The target is a rhodanese domain-containing protein from Erysipelotrichales.

Target sequence: MFGFGKKIEIKKLDINEGYRRYVKNPDKYVIICADEVKDFDNLHIAGAECLPLRIMDHFEDYYPEEDCIYCVYAINPAISERAYKKIYKKGYEVYDMGGFMDFHEQEEGLNASKRSLRRKK

Starting antibody Fv, with VH and VL each numbered sequentially: VH: EVQLVQSGAEVKKPGSSVKVSCKASGGNFSLYFISWVRQAPGQGLEWMGVIDLIIGTINYAQKFQGRVTITADESTSTAYMELSSLRSEDTAVYYCARSGKGQGVHAFAYWGQGTLVTVSS VL: NFMLTQPHSVSESPGKTVTISCTRSSGDISASQVQWYQQRPGSAPTTVIYENKKRPSGVPDRFSGSIDSSSNSASLTISGLKTEDEADYYCQSYDRRVRAVVFGGGTKLTVL

Structure prediction before any mutation:
Amino acid sequence: MFGFGKKIEIKKLDINEGYRRYVKNPDKYVIICADEVKDFDNLHIAGAECLPLRIMDHFEDYYPEEDCIYCVYAINPAISERAYKKIYKKGYEVYDMGGFMDFHEQEEGLNASKRSLRRKK
Amino acid sequence: EVQLVQSGAEVKKPGSSVKVSCKASGGNFSLYFISWVRQAPGQGLEWMGVIDLIIGTINYAQKFQGRVTITADESTSTAYMELSSLRSEDTAVYYCARSGKGQGVHAFAYWGQGTLVTVSS
Amino acid sequence: NFMLTQPHSVSESPGKTVTISCTRSSGDISASQVQWYQQRPGSAPTTVIYENKKRPSGVPDRFSGSIDSSSNSASLTISGLKTEDEADYYCQSYDRRVRAVVFGGGTKLTVL
């Protein structure tokens, strides 16, 4: 592949800082988990929304708001980066927060949508 | 060409349940969101919940959590809403509504004809 | 949870212009897209505006939508009013924090 044209610059954001920004301004920041629904339901950042990488081409259908700041993460940081690139190519303001293992916020920053609560560690 | 056809009117006793169907025709059933919205006589529109047919996730309005169940059968292109523990104030027209192709999943591009549910002793 | 507040009723003469407001109680109106629906008596609602200001096919261009951040509101404007515009109008947005759709209370438009 000659994808050596100019690379997409990956805008990184520490996942804990991304969460704090979301908490302070939840109307402006949208946290997206790019994992499959089963992993998201088991444990995710509180307030995050699930959009699996597999269907990320539907991003515009889910998120028509062009003025929001999107922050993406996944369990696997490579999945997060791939999701970031798809969102970025659509012209959105987006940050790659990387892997879920780096999330250290207190228990209140975690949620399990099917009545399961577990610490991230 | 998209049509949403709902089941017929129902008369129910307090404490019982009702299940309203919404059959979609035209387009690809699994690429859209289907919401349920009700309207009591002389009142405004009240959102009850949504099924995301792309991912298979469901969200309910807090008011109806525990009483409403939304399901879908992809083989028949039919969504269902079941409301339990009926009260007289649940008397309303119940609508299904679907998102539009390629545009905001939280918008209601198509509406069913409505199903009147009357709850009386 | 935020609320969307609309006037209960508005009226205006044929040929004139009316504006229906939709004020968001908390958080920014611009945080989510706003839709507008028209509902005639005995009928299901139909969309007249989606994504703040876009018109579905078949909706005349005398219907327009706008957002005003300073008043934290959305507006539906109908110019060149016709008697067939007499209906109830609802604004609608989405609350991401609770993953819920929010409707305004509705506005009855009378064309005198």
């Amino acid at each position: 592949m000659f994808g050596f044209g100019k690379k997409i610059e990956i805008k990184k954001l520490d996942i804990n800082e991304g969460y704090r920004r979301y908490v302070k301004n939840p109307d402006k920041y949208v946290i997206i988990c790019a994992d499959e629904v089963k992993d998201f339901d088991n444990l995710h950042i509180a307030g995050a929304e699930c959009l699996p990488l597999r269907i990320m081409d539907h991003f515009e259908d889910y998120y028509p708001e062009e003025d929001c700041i999107y922050c993406v993460y996944a369990i696997n940081p490579a999945i997060s980066e791939r999701a970031y690139k798809k969102i970025y190519k659509k012209g959105y303001e987006v940050y790659d927060m990387g892997g879920f293992m780096d999330f250290h916020e207190q228990e209140e920053g975690l949620n399990a949508s099917k009545r399961s609560l577990r610490r991230k560690k | 060409e998209v049509q949403l056809v709902q089941s017929g009117a129902e008369v129910k006793k307090p404490g019982s349940s009702v299940k309203v169907s919404c059959k979609a025709s035209g387009g690809n059933f699994s690429l859209y969101f289907i919401s349920w919205v009700r309207q009591a006589p002389g009142q405004g529109l009240e959102w009850m919940g949504v099924i995301d047919l792309i991912i298979g996730t469901i969200n309910y309005a807090q008011k109806f959590q525990g009483r409403v169940t939304i399901t879908a059968d992809e083989s028949t292109s039919t969504a269902y809403m079941e409301l339990s523990s009926l009260r007289s104030e649940d008397t309303a027209v119940y609508y299904c509504a679907r998102s539009g192709k390629g545009q905001g999943v939280h918008a209601f591009a198509y509406w069913g004809q409505g199903t009147l549910v009357t709850v009386s002793s | 949870n935020f609320m969307l507040t609309q006037p209960h009723s508005v009226s205006e003469s044929p040929g004139k212009t009316v504006t229906i407001s939709c004020t968001r109680s908390s958080g920014d109106i611009s945080a989510s897209q706003v839709q507008w629906y028209q509902q005639r008596p005995g009928s299901a609602p139909t969309t007249v505006i989606y994504e703040n200001k876009k018109r579905p096919s078949g909706v005349p261009d005398r219907f327009s939508g706008s957002i005003d951040s300073s008043s934290n509101s959305a507006s539906l404007t109908i110019s060149g009013l016709k008697t067939e515009d007499e209906a109830d109008y609802y604004c609608q947005s989405y609350d991401r924090r609770v993953r819920a759709v929010v409707f305004g209370g509705g506005t009855k438009l009378t064309v005198l």

All structures and binding changes here are a model's predictions for each mutant, not measurements.

When introduced into the starting binder, VH G102→R has no predicted effect on binding. Neither glycine nor arginine makes a lasting contact from this CDR-H3 position, so the added positive charge apparently finds no partner. The starting design remains the current lead.

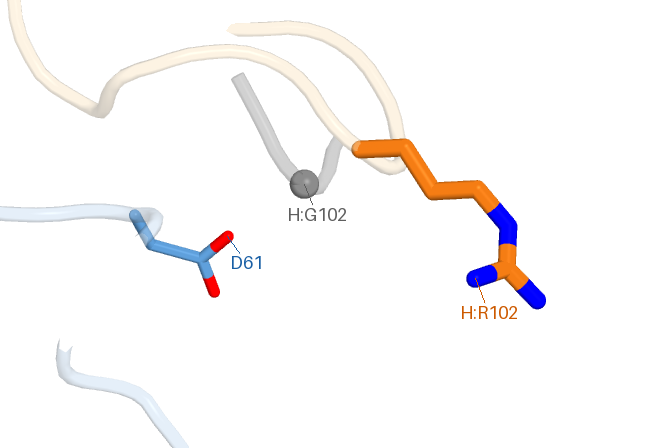
VH G102→R near target D61, with the old side chain in gray, the new one in orange and the target in blue. These views use one predicted model apiece and draw its polar contacts as dashes; the text goes by what most predictions agree on, which may be fewer bonds.

Against the current lead, VL Q33→H is predicted to make a better binder. In CDR-L1, glutamine rests against target P64 and E65 and forms a backbone hydrogen bond with E65, and histidine does the same. The contacts alone do not explain the gain, though a flat, less flexible ring may sit more snugly against the proline. This mutant becomes the current lead.

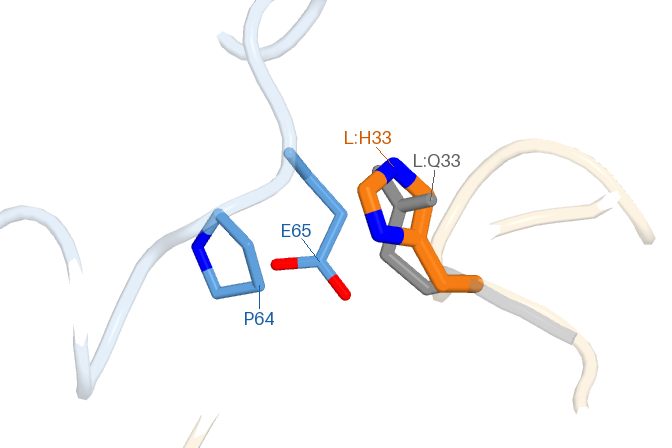
VL Q33→H beside target P64 and E65.

In silico, the affinity of the VH I54→L mutant is on par with the current lead. Both isomers lie against target I55, H58 and Y62 from CDR-H2, which suggests that this patch accepts a hydrophobic side chain with either branching pattern. The replacement is not kept.

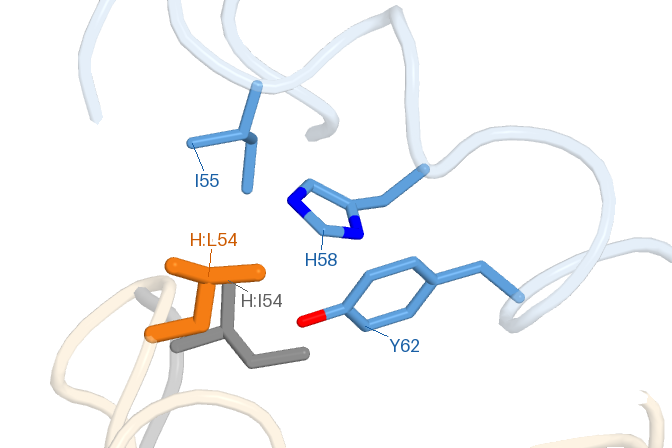
VH I54→L with target I55, H58 and Y62.

For VH G102→K + VL R97→G, the computed verdict is detrimental. The lysine in CDR-H3 only grazes target D61, where glycine had no lasting contact. In CDR-L3, removing the arginine ends a marginal contact with target D27, and neighboring VL R96 stops packing against target E49. Since VH 102 tolerated another basic residue, the likelier cause is a CDR-L3 loosened by glycine, but neither replacement is tested alone. Both are dropped.

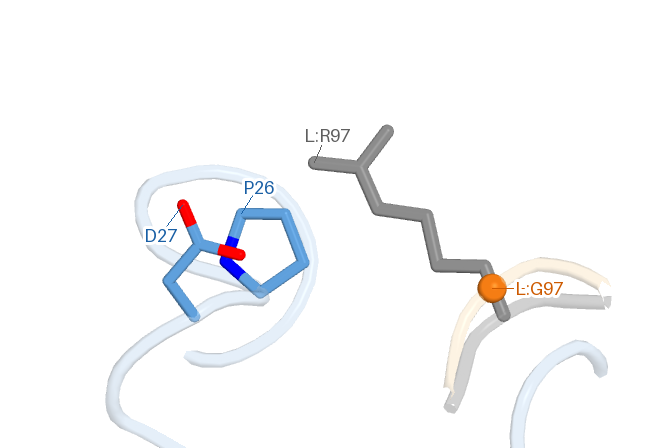
VL R97→G near target P26 and D27.

In the modelled complex, the VL A31→L mutant binds about as favorably as the current lead. Alanine in CDR-L1 touches only target D27, whereas leucine also reaches target K28, D67 and C68. A close approach between the negative charges of VL D28 and target D27 disappears too. The wider footprint may bring little because most of leucine's partners are charged and offer little hydrophobic surface. Alanine stays.

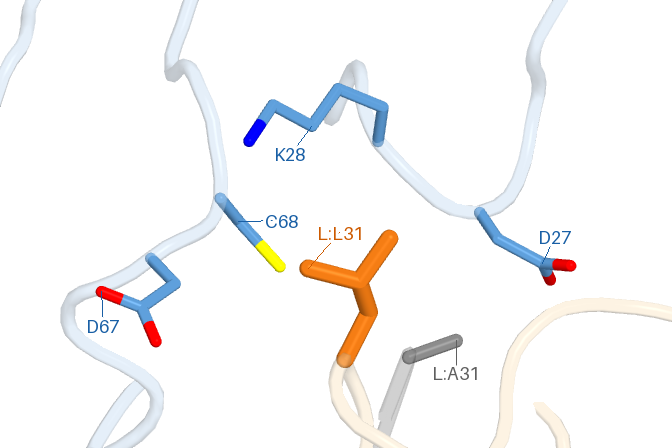
VL A31→L among target D27, K28, D67 and C68.

VH D52→A, within CDR-H2, is predicted to strongly disfavor binding. The aspartate both hydrogen-bonds to target Y62 and packs against this helix residue. With alanine, the antibody can no longer be placed reliably on the target. A methyl group cannot make that hydrogen bond and fills less space, so the replacement probably removes an anchor. The current lead keeps its aspartate.

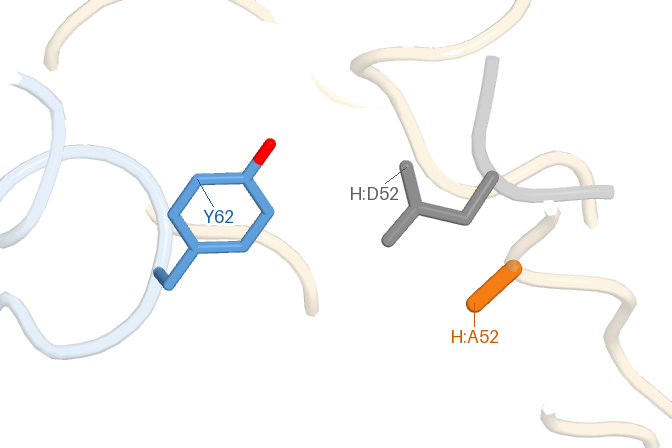
VH D52→A beside target Y62.

Introduced into the current lead, VL S32→T improves predicted binding. Serine in CDR-L1 only brushes target E65, while threonine settles against it. Threonine keeps the hydroxyl and adds a methyl group, which plausibly closes a small gap beside this target loop. The replacement is carried forward with VL H33.

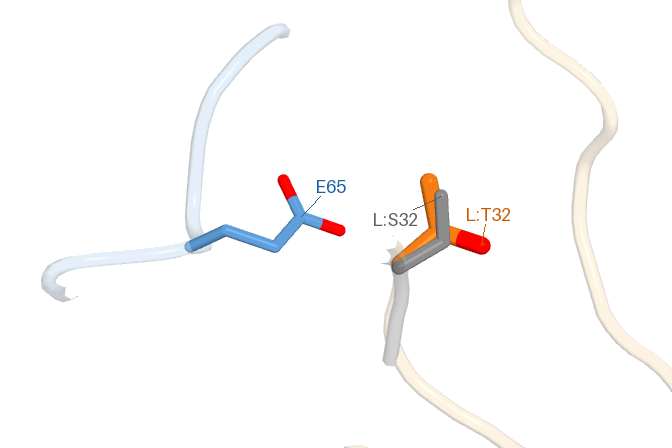
VL S32→T beside target E65.

Against this updated lead, VH I54→L is predicted to leave binding essentially unchanged. Isoleucine now contacts target I55 and H58, and leucine meets the same pair, presumably burying a similar amount of surface. The current lead stands.

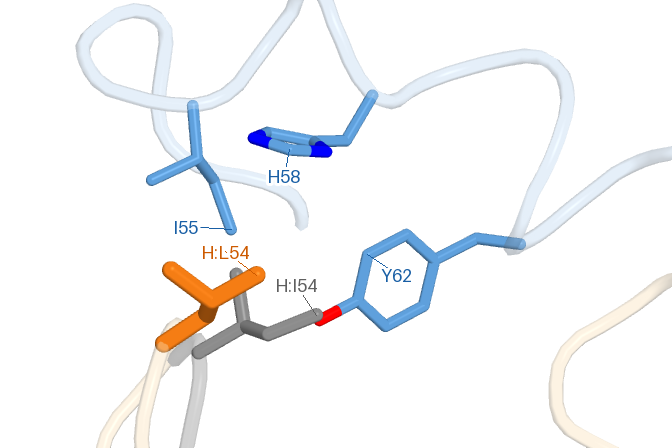
VH I54→L near target I55, H58 and Y62.

The computed affinity of the VL R96→L + VL R99→G mutant falls far below that of the current lead. In CDR-L3, VL R96 forms salt bridges with target E49 and E65 and lies against target E49 and Y63, whereas VL R99 has no persistent contact in this lead. The mutant has no dependable binding arrangement from which to read new contacts. Leucine cannot pair with either glutamate, making the lost bridges the natural suspect, although glycine could also unsettle the loop. Both arginines stay.

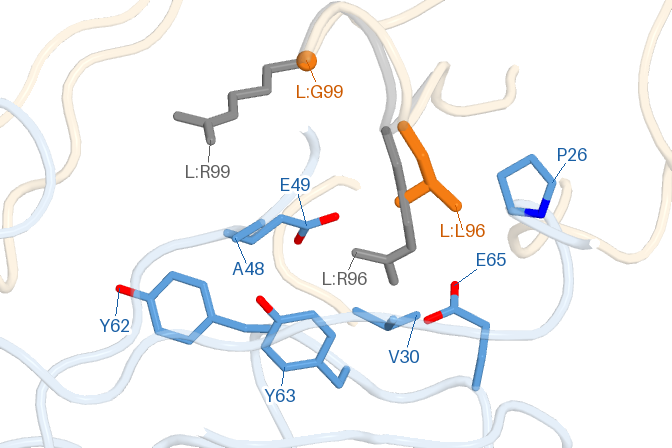
VL R96→L + VL R99→G laid onto the earlier design's pose, with target residues including A48, E49, Y63 and E65.

In simulations of the complex, the VL G27→Y mutant is predicted to bind less favorably than the current lead. Glycine in CDR-L1 hardly reaches target D27. Tyrosine packs against it, but the salt bridge between VL R24 and that same aspartate is lost. The ring seems to gain its contact at the expense of a more useful charge pair, and it is not kept.

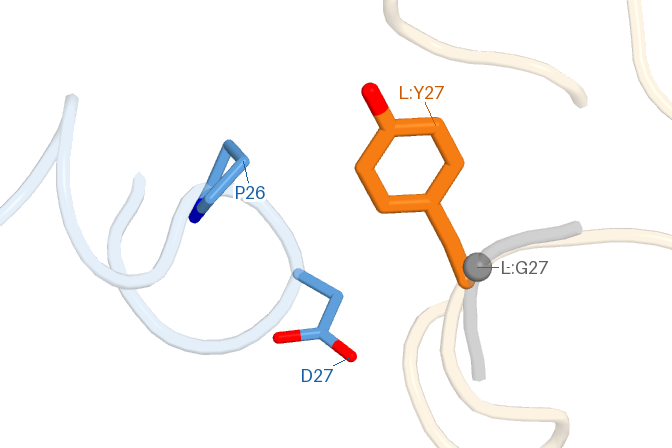
VL G27→Y near target P26 and D27.

VH V105→K + VL D28→N, in CDR-H3 and CDR-L1, has a neutral influence on predicted binding. Lysine preserves valine's backbone-to-backbone hydrogen bond with target D61 and its contact with target Y62, but no longer packs against D61. Asparagine retains the packing and backbone hydrogen bond with target D27 while removing a like-charge pairing. Elsewhere, VH F33 gains contact with target D61 and VH I55 with target V37, while VL R96 loses target Y63. These changes may cancel, or the preserved backbone bonds may matter more than either side chain. Neither replacement is adopted.

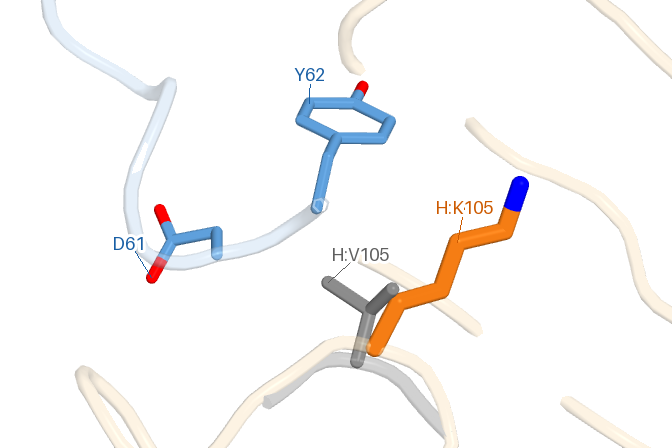
VH V105→K beside target D61 and Y62.

When introduced together, VH I55→W + VH G104→Y severely impairs predicted binding. In the current lead, VH I55 of CDR-H2 nestles among target L51, I55 and Y62, and VH G104 of CDR-H3 just skims target D61 and P64. The mutant yields no trustworthy placement on the target. Tryptophan may overfill the hydrophobic patch, or tyrosine may crowd a spot suited to glycine, and the paired change cannot separate these possibilities. Both are discarded.

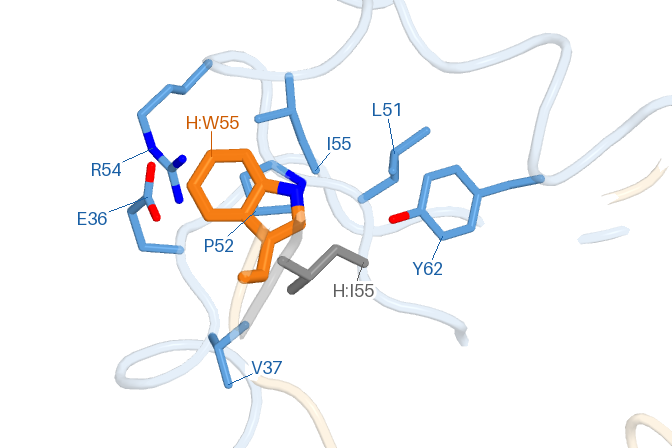
VH I55→W laid onto the earlier design's pose, with target residues including V37, L51, P52, I55 and Y62.

Relative to the current lead, VH F33→P + VH I54→L is expected to give a better binder. Phenylalanine in CDR-H1 lies against target Y62, which proline scarcely reaches. In CDR-H2, leucine keeps the contacts with target I55 and H58 and adds a backbone hydrogen bond with target R54. Leucine alone was neutral in this same lead and lacked that bond, so the gain appears to need proline, either by itself or in combination. Perhaps the smaller, rigid residue lets the adjacent CDR-H2 settle differently. Both replacements enter the current lead.

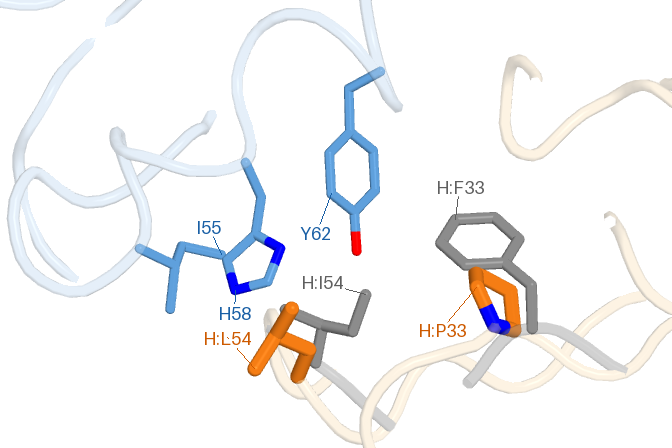
VH F33→P + VH I54→L with target I55, H58 and Y62.

In silico, the affinity of the VH D52→N mutant declines relative to the current lead. Asparagine still hydrogen-bonds to target Y62 but loses the packing against it, and a new contact between VH I55 and target P52 does not compensate. Together with the larger loss for alanine, this suggests that a neutral amide only partly replaces the carboxylate, which is generally the stronger hydrogen-bond acceptor. Aspartate is retained.

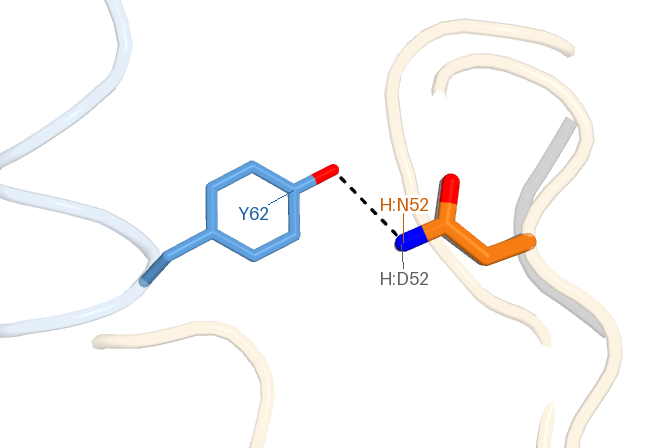
VH D52→N beside target Y62.

For VH L31→V, the predicted verdict is inconsequential. Leucine in CDR-H1 makes only glancing contact with target H58, and valine is similarly peripheral to target H58 and Y62. Neither seems buried enough for the size difference to count, and the current lead is unchanged.

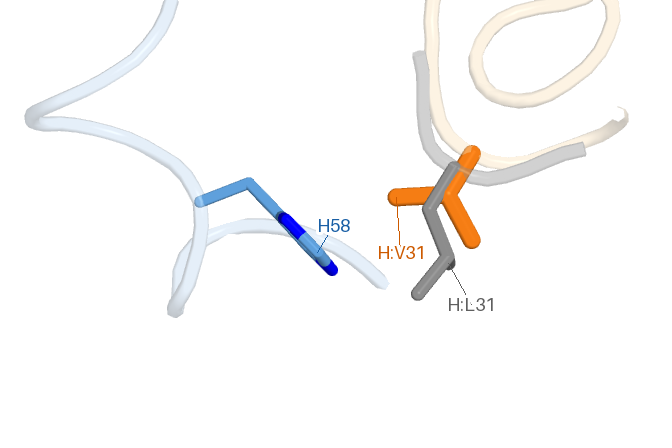
VH L31→V near target H58.

In the modelled complex, the VH L54→F mutant binds about as well as the current lead. Phenylalanine keeps leucine's backbone hydrogen bond with target R54 and its packing against target I55 and H58. This CDR-H2 position appears to have room for a ring, but the ring finds no additional partner. Leucine stays.

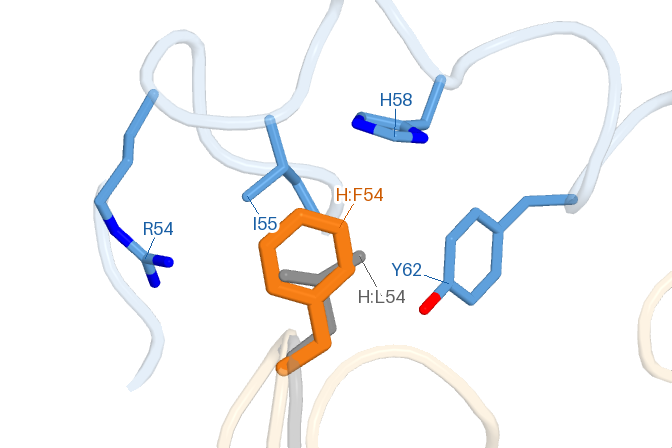
VH L54→F with target R54, I55, H58 and Y62.

The best design overall carries VH F33→P + VH I54→L + VL S32→T + VL Q33→H. It is predicted to bind far better than the starting design, and its interface is modelled with confidence.

Final sequence: VH: EVQLVQSGAEVKKPGSSVKVSCKASGGNFSLYPISWVRQAPGQGLEWMGVIDLLIGTINYAQKFQGRVTITADESTSTAYMELSSLRSEDTAVYYCARSGKGQGVHAFAYWGQGTLVTVSS VL: NFMLTQPHSVSESPGKTVTISCTRSSGDISATHVQWYQQRPGSAPTTVIYENKKRPSGVPDRFSGSIDSSSNSASLTISGLKTEDEADYYCQSYDRRVRAVVFGGGTKLTVL

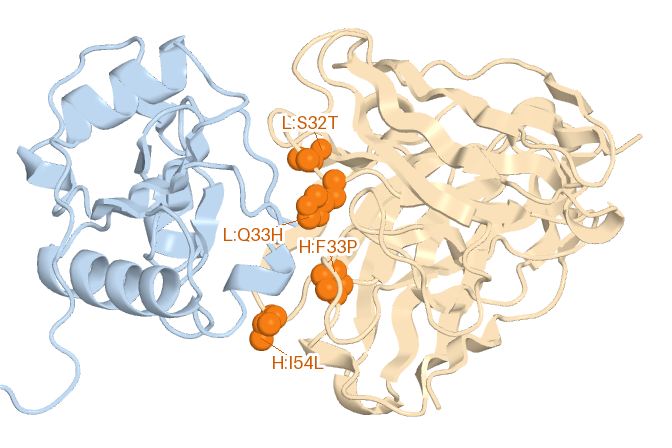
The whole final complex, with the target in pale blue, the binder in pale orange and the side chains that differ from the start as orange spheres.

The predictions favor a VH built around target Y62 and its hydrophobic neighbors. The clearest requirement is aspartate at VH 52, which both bonds to and packs against that tyrosine. VH I55 supplies an aliphatic side chain for target L51, I55 and Y62, with VH T57 resting on target V37. VH 54 accepts isoleucine, leucine or phenylalanine in the settings tried, and the best results pair leucine or phenylalanine with proline at VH 33. VH 105 holds target D61 through its backbone, with either valine or lysine.

In VL, the predictions favor positive charge and close packing against the target's acidic residues. VL R96 bridges target E49 and E65, VL R24 pairs with target D27, and VL R99 bonds to the backbone of target A48 in the final design. Threonine at VL 32 and histidine at VL 33 are preferred along the target loop containing P64 and E65, while VL D28 and A31 sit more tolerantly against target D27.

The predictions argue against alanine or asparagine at VH 52 and tyrosine at VL 27. Less certainly, because those replacements came in pairs, they also argue against stripping arginines from CDR-L3 and placing large aromatics at VH 55 and VH 104. Extra contact alone is not reliably rewarded, and the favored designs refine the fit while keeping the bond to target Y62 and the salt bridges intact.